# Mutating a nanobody against a tetratricopeptide repeat protein

The target is a tetratricopeptide repeat-containing protein from Candidatus Chrysopegis kryptomonas, possibly a single domain of it. The binder is a 112-residue nanobody.

Target sequence: MPKEAVKIFEKIYETYPNTKEGMNSLFMLGFIHANELNDYKKAKIYYQKFIEKYPNSELATSAKFELENLGKEPEKIIQR

Starting nanobody: EVQLVESGGGLVQAGGSLRLSCVASGIIISRHIMAWYRQPPGNERDWVATIFREMEFYADSVKGRFTVSRDNAKNTLYLQMNSLEPEDTATYYCWDSRSGIWGQGTLVTVSS

Predicted structure:
């Protein structure tokens, strides 16, 4: 089922990349791969793309945090 | 054990409104990607809306008419449905991305 959510967000991002929803969808692709699919290679690619494409967005700091903490246990991460 | 229980469905005339609820147990919904799906009679299950943190996502067919929200204190997900159309007739399901668990569904029938 997470793979079905991935297809939804891929379509939103590809169709509406210059909208808030498109931006949020790219962030969600990184998050799902990292935290639900445990696919850290793809998660890294998506978060790096997010930071490159939306460097001044409100989510850019969150994307950098997620990228720095890929593969770490959630309870062992100091969250800000 | 994750449980999702939908309610609030019923018969409503076109143009009307309904609010669906999904009470969750076994998860903390504020930490999860939560979604609504619907299955029209004789058709595939279609994505409706997703919520995660402050982010909300909607299928094009429901944008401007439906609103997803949650009450973290009650661990409950909501779907406010306004300006209902006969094409919105379906069984509506709550879904948790991480567990992959579905609720049992709640039937919404929109009459013309």

Numbering runs sequentially along each chain, without an antibody scheme. The site is mostly helical, with the target's hydrophobic I8, F9, I12, M28, F31 and I32 alongside its polar E21, N24, S25 and E36. The nanobody meets it with all three CDR loops and part of its framework.

All structures and binding outcomes here are computed, and none has been checked by experiment. Each mutant is made from and compared with the incumbent, the best design so far.

## 1. F52Y+M55T+F57H+R98K

In the binder's CDR2, F52 rests on the target's M28 and F31, M55 on N24, F27 and M28, and F57 on F9, E21, N24, S25 and M28. R98 in CDR3 grazes the target's E36. Do these four mutations reduce predicted affinity?

Yes, sharply. No reliable binding pose emerges. Three hydrophobic side chains become more polar together, which may weaken packing around the target's M28, but no single mutation can be blamed.

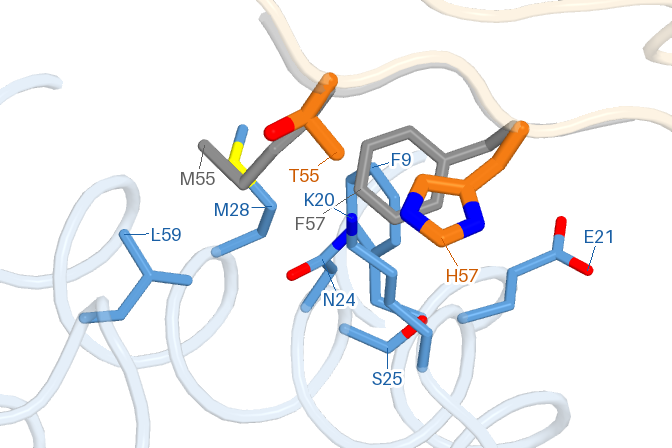
F57H and M55T are overlaid on the earlier pose near the target's F9, N24 and M28, with old side chains gray, new ones orange and target residues blue. Throughout, dashed lines are the polar contacts of just the one model drawn; the description keeps to bonds found in a majority of the models.

## 2. T50V+F52Y+F57V+Y58S

Besides F52 and F57, this mutant changes CDR2's T50, which brushes the target's F9, and Y58, whose backbone hydrogen-bonds to the target's E21. Is it predicted to bind less well than the incumbent?

Yes, far less well, and its placement is uncertain. Valine probably cannot cover the surface that F57 does, though the other mutations may also contribute.

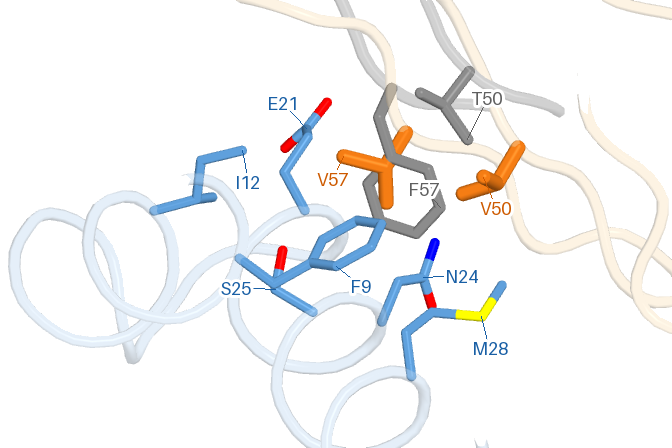
F57V and T50V appear with the target's F9, I12, E21 and M28.

## 3. R53K

The binder's R53, in CDR2, forms a salt bridge with the target's E66. Is the predicted effect of lysine here positive, negative or null?

Strongly negative, with no dependable pose. Lysine keeps the charge but lacks arginine's reach and its flat, multi-donor tip. That may matter, although the contacts hardly explain so large a drop.

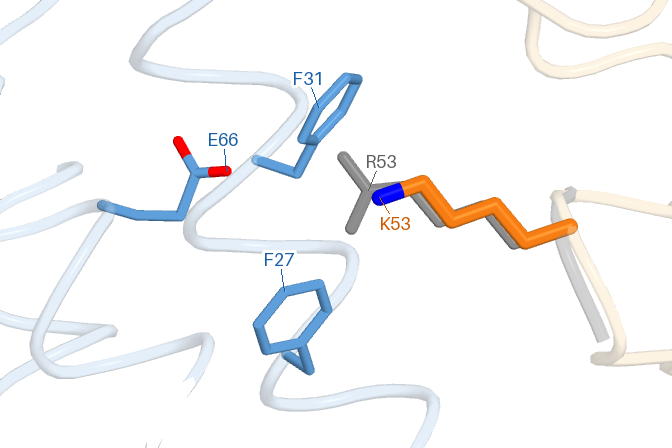
R53K is overlaid on the earlier pose beside the target's F27, F31 and E66.

## 4. F57Y

The binder's F57 lies among the target's F9, E21, N24, S25 and M28. Is the tyrosine mutant predicted to be worse at binding?

Yes, much worse, and it cannot be placed with confidence. The only addition is a hydroxyl at the ring's tip, which may crowd the pocket or be buried without a partner.

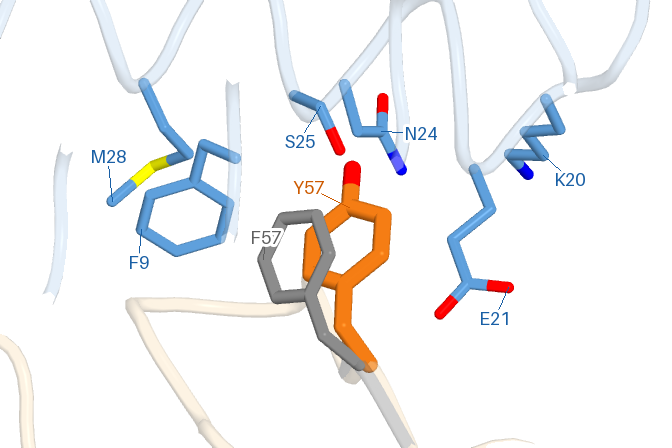
F57Y is overlaid on the earlier pose among the target's F9, E21, S25 and M28.

## 5. T50L+M55R+E56A+F57L

All four positions are in CDR2. T50 and E56 only skim the target's F9 and E21, respectively, while M55 and F57 share its N24 and M28. Is this combination likely to strengthen binding?

No, it probably weakens it greatly, and no convincing complex forms in the model. Losing the ring at 57 and putting a charge at 55 are both plausible causes, which this mutant cannot separate.

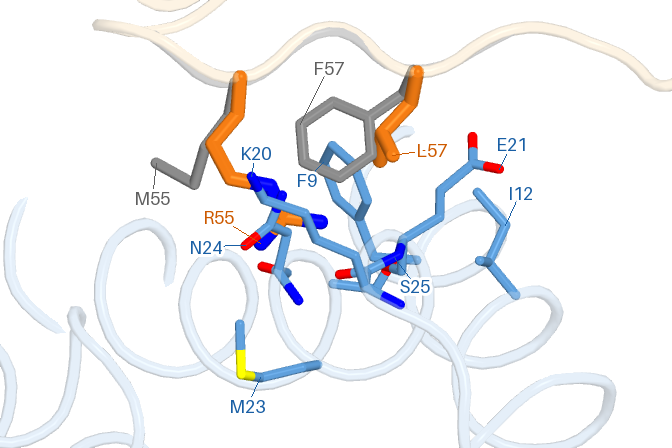
F57L and M55R are overlaid on the earlier pose near the target's F9, E21 and N24.

## 6. I33L

The binder's I33, in CDR1, sits against the target's M28, F31 and I32. Does leucine reduce predicted affinity?

Yes, heavily, leaving no trustworthy pose. The two residues match in size and greasiness, but isoleucine branches closer to the backbone. The patch seems to need that particular shape.

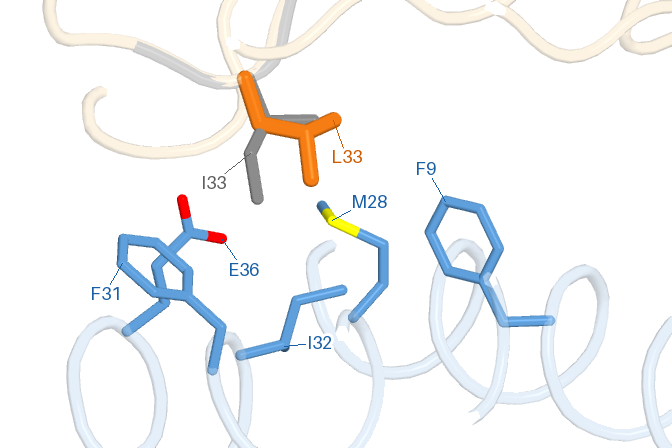
I33L is overlaid on the earlier pose beside the target's M28, F31 and I32.

## 7. F57W

The binder's F57 still occupies the pocket lined by the target's F9, E21, N24, S25 and M28. Is the tryptophan mutant expected to bind less well than the incumbent?

No, it is predicted to bind better, and it becomes the incumbent. W57 packs against F9, E21, N24 and M28, extends to I12, and hydrogen-bonds to S25 and the backbone of E21. The indole likely suits this partly polar pocket by offering more surface and a donor positioned differently from tyrosine's hydroxyl.

Elsewhere, the binder's W95 gains contact with the target's E4, while its I33 loses F31, its M55 loses F27 and its Y58 loses the bond to E21.

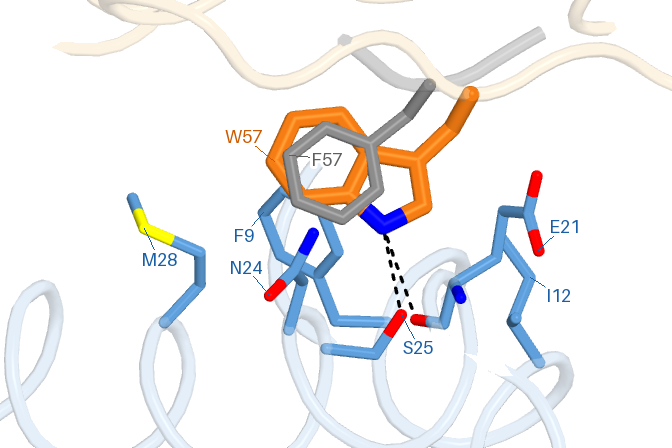
F57W appears among the target's F9, I12, E21, N24, S25 and M28.

## 8. F52M

The binder's F52 lies against the target's M28 and F31. Is the predicted effect of methionine here positive, negative or null?

Negative, by a wide margin, with no well-defined pose. Methionine is hydrophobic too, but a flexible chain probably cannot replace a rigid, flat ring.

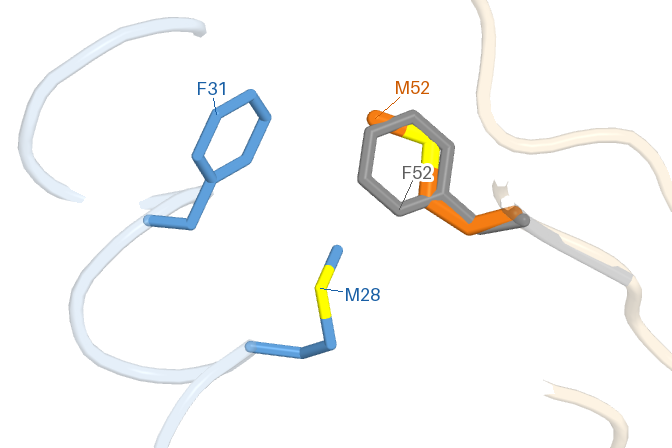
F52M appears with the target's M28 and F31.

## 9. S97D

The binder's S97, in CDR3, hydrogen-bonds to the target's E36. Is the aspartate mutant predicted to be worse at binding?

No, it is better in the model, so D97 joins W57 in the incumbent. The bond to E36 gives way to a backbone hydrogen bond with the target's K3. Aspartate sits near the like-charged E36, but the new bond and the positive charge of K3 may outweigh that repulsion.

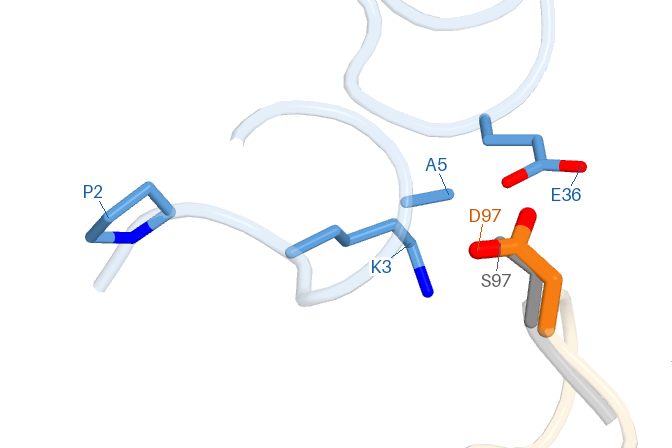
S97D appears with the target's P2, K3, A5 and E36.

## 10. F52L

The binder's F52 ring covers the target's M28 and F31. Is leucine in its place likely to strengthen binding?

No, a severe weakening is predicted, and the pose becomes unreliable. As with methionine, hydrophobicity seems insufficient without the broad aromatic face.

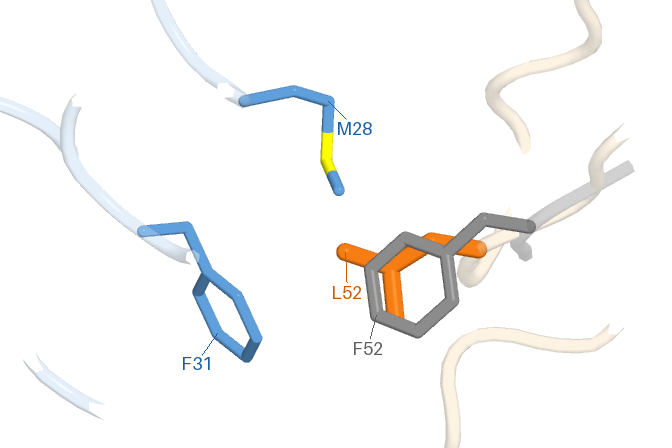
F52L appears beside the target's M28 and F31.

## 11. F52G

Glycine removes the binder's F52 side chain, which contacts the target's M28 and F31. Does this reduce predicted affinity?

Yes, drastically, and the model settles on no credible arrangement. The mutation presumably leaves a gap at the interface and may also loosen CDR2.

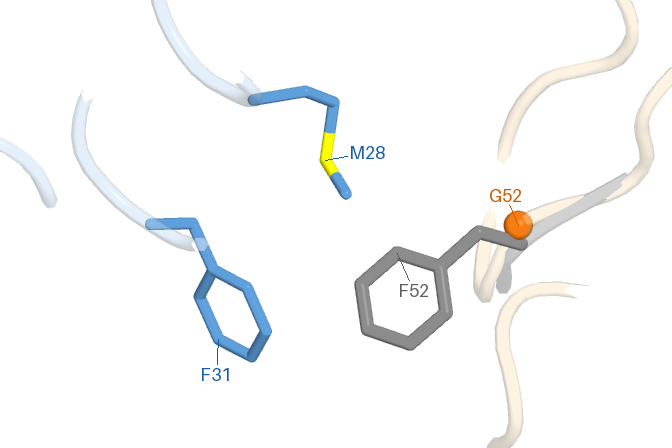
F52G is overlaid on the earlier pose next to the target's M28 and F31.

## 12. F52L+R53V+W57Q+D97E

The binder's F52 rests on the target's M28 and F31, and R53 now only grazes F31. W57 fills its pocket and bonds to E21 and S25, while D97 bonds to K3. Is this mutant predicted to bind less well than the incumbent?

Yes, far less well, with no secure pose. F52L is damaging enough alone, so little can be inferred about the other three, though glutamine would offer much less packing surface than tryptophan.

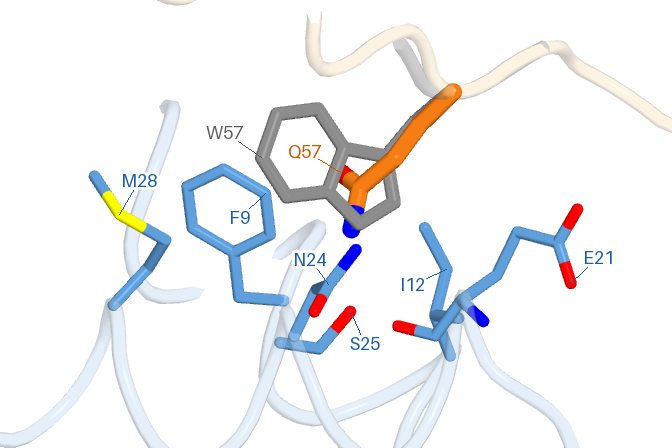
W57Q is overlaid on the earlier pose among the target's F9, I12, E21 and M28.

## 13. I28T+R31K+W95M+R98K

The binder's I28 and R31, in CDR1, make no lasting contact with the target. In CDR3, W95 leans on the target's E4, and R98 brushes N35 and E36. Is the predicted effect on affinity positive, negative or null?

Positive, and all four mutations enter the incumbent. K98 packs against E36 and forms a backbone hydrogen bond with it, while T28, K31 and M95 have no consistent target contacts. A closer fit at E36 could explain the gain, but no mutation is tested alone, so the credit stays with the group.

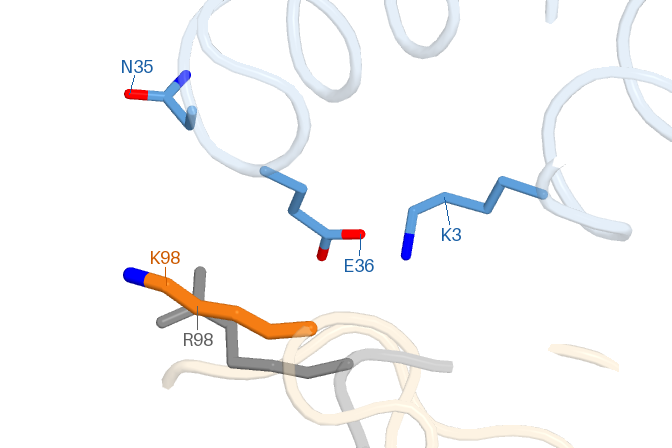
R98K appears with the target's K3, N35 and E36.

## 14. I33G

In this incumbent, the binder's I33 touches all three of the target's M28, F31 and I32. Is the glycine mutant predicted to be worse at binding?

Yes, much worse. G33 keeps no steady contact, and the binder's D97 and K98 stop packing against the target's E36. Together with I33L, this suggests that isoleucine both fills the patch and helps hold CDR3 in position.

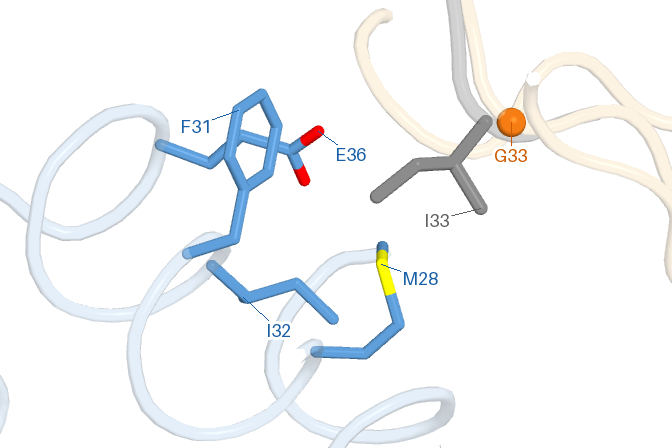
I33G appears with the target's M28, F31, I32 and E36.

## 15. M55I

The binder's M55 lies across the target's N24 and M28. Is isoleucine here likely to strengthen binding?

No, it probably weakens it a great deal. I55 keeps N24 but loses M28, and the binder's W57 no longer packs against the target's E21. The shorter, branched side chain may lack methionine's reach and disturb the neighboring tryptophan.

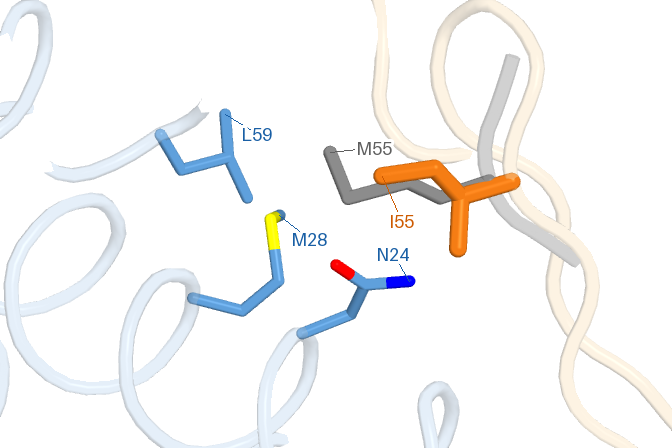
M55I appears with the target's N24, M28 and L59.

## 16. E56D

The binder's E56, in CDR2, makes only glancing contact with the target's E21. Does aspartate reduce predicted affinity?

No, it leaves it about as it is, and the incumbent stays. D56 has the same charge and the same marginal contact, so side-chain length seems to matter little here.

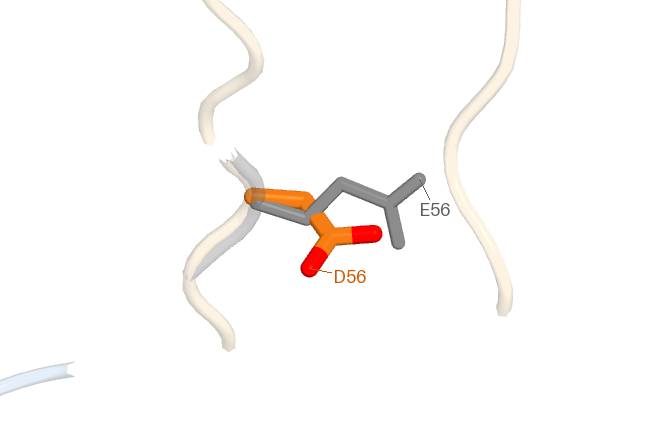
E56D is shown with no target residue close enough to be drawn.

## What this target wants from a binder

The best design is mutant 13, carrying I28T+R31K+F57W+W95M+S97D+R98K. It is predicted to bind far better than the starting nanobody, with a confidently modelled interface.

Final nanobody: EVQLVESGGGLVQAGGSLRLSCVASGITISKHIMAWYRQPPGNERDWVATIFREMEWYADSVKGRFTVSRDNAKNTLYLQMNSLEPEDTATYYCMDDKSGIWGQGTLVTVSS

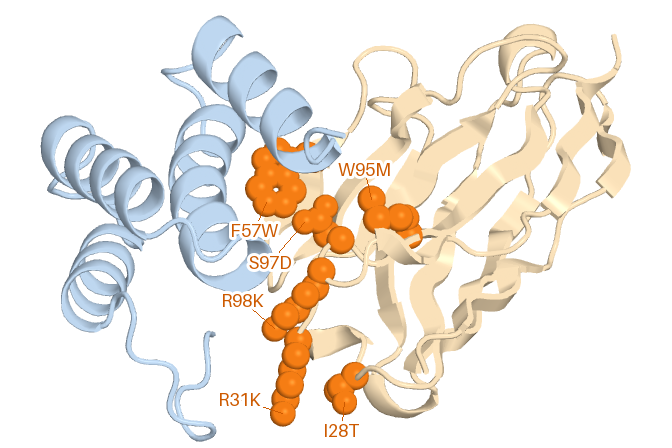
The final complex shows the target in pale blue, the binder in pale orange and the side chains that differ from the start as orange spheres.

The predictions favor a closely fitted hydrophobic core around the target's M28. The binder supplies isoleucine at 33 against M28, F31 and I32, phenylalanine at 52 against M28 and F31, and a long, flexible methionine at 55 across N24 and M28. At 57 they favor tryptophan, which reaches F9 and I12 while hydrogen-bonding to E21 and S25.

Around that core, the favored CDR3 has aspartate at 97, which in the final model forms a salt bridge with the target's K3, and lysine at 98 against E36, although lysine's own contribution is unresolved. In the framework, W47 covers the target's I8 and I12 and D60 hydrogen-bonds to Y16, but neither is tested by mutation. Position 56 accepts either acidic residue.

The predictions argue against removing the side chain at 33 or the ring at 52, and against assuming that similar residues are interchangeable. I33L, M55I and F57Y each cost heavily, as does R53K in the starting design, even though the final interface lacks that arginine's salt bridge.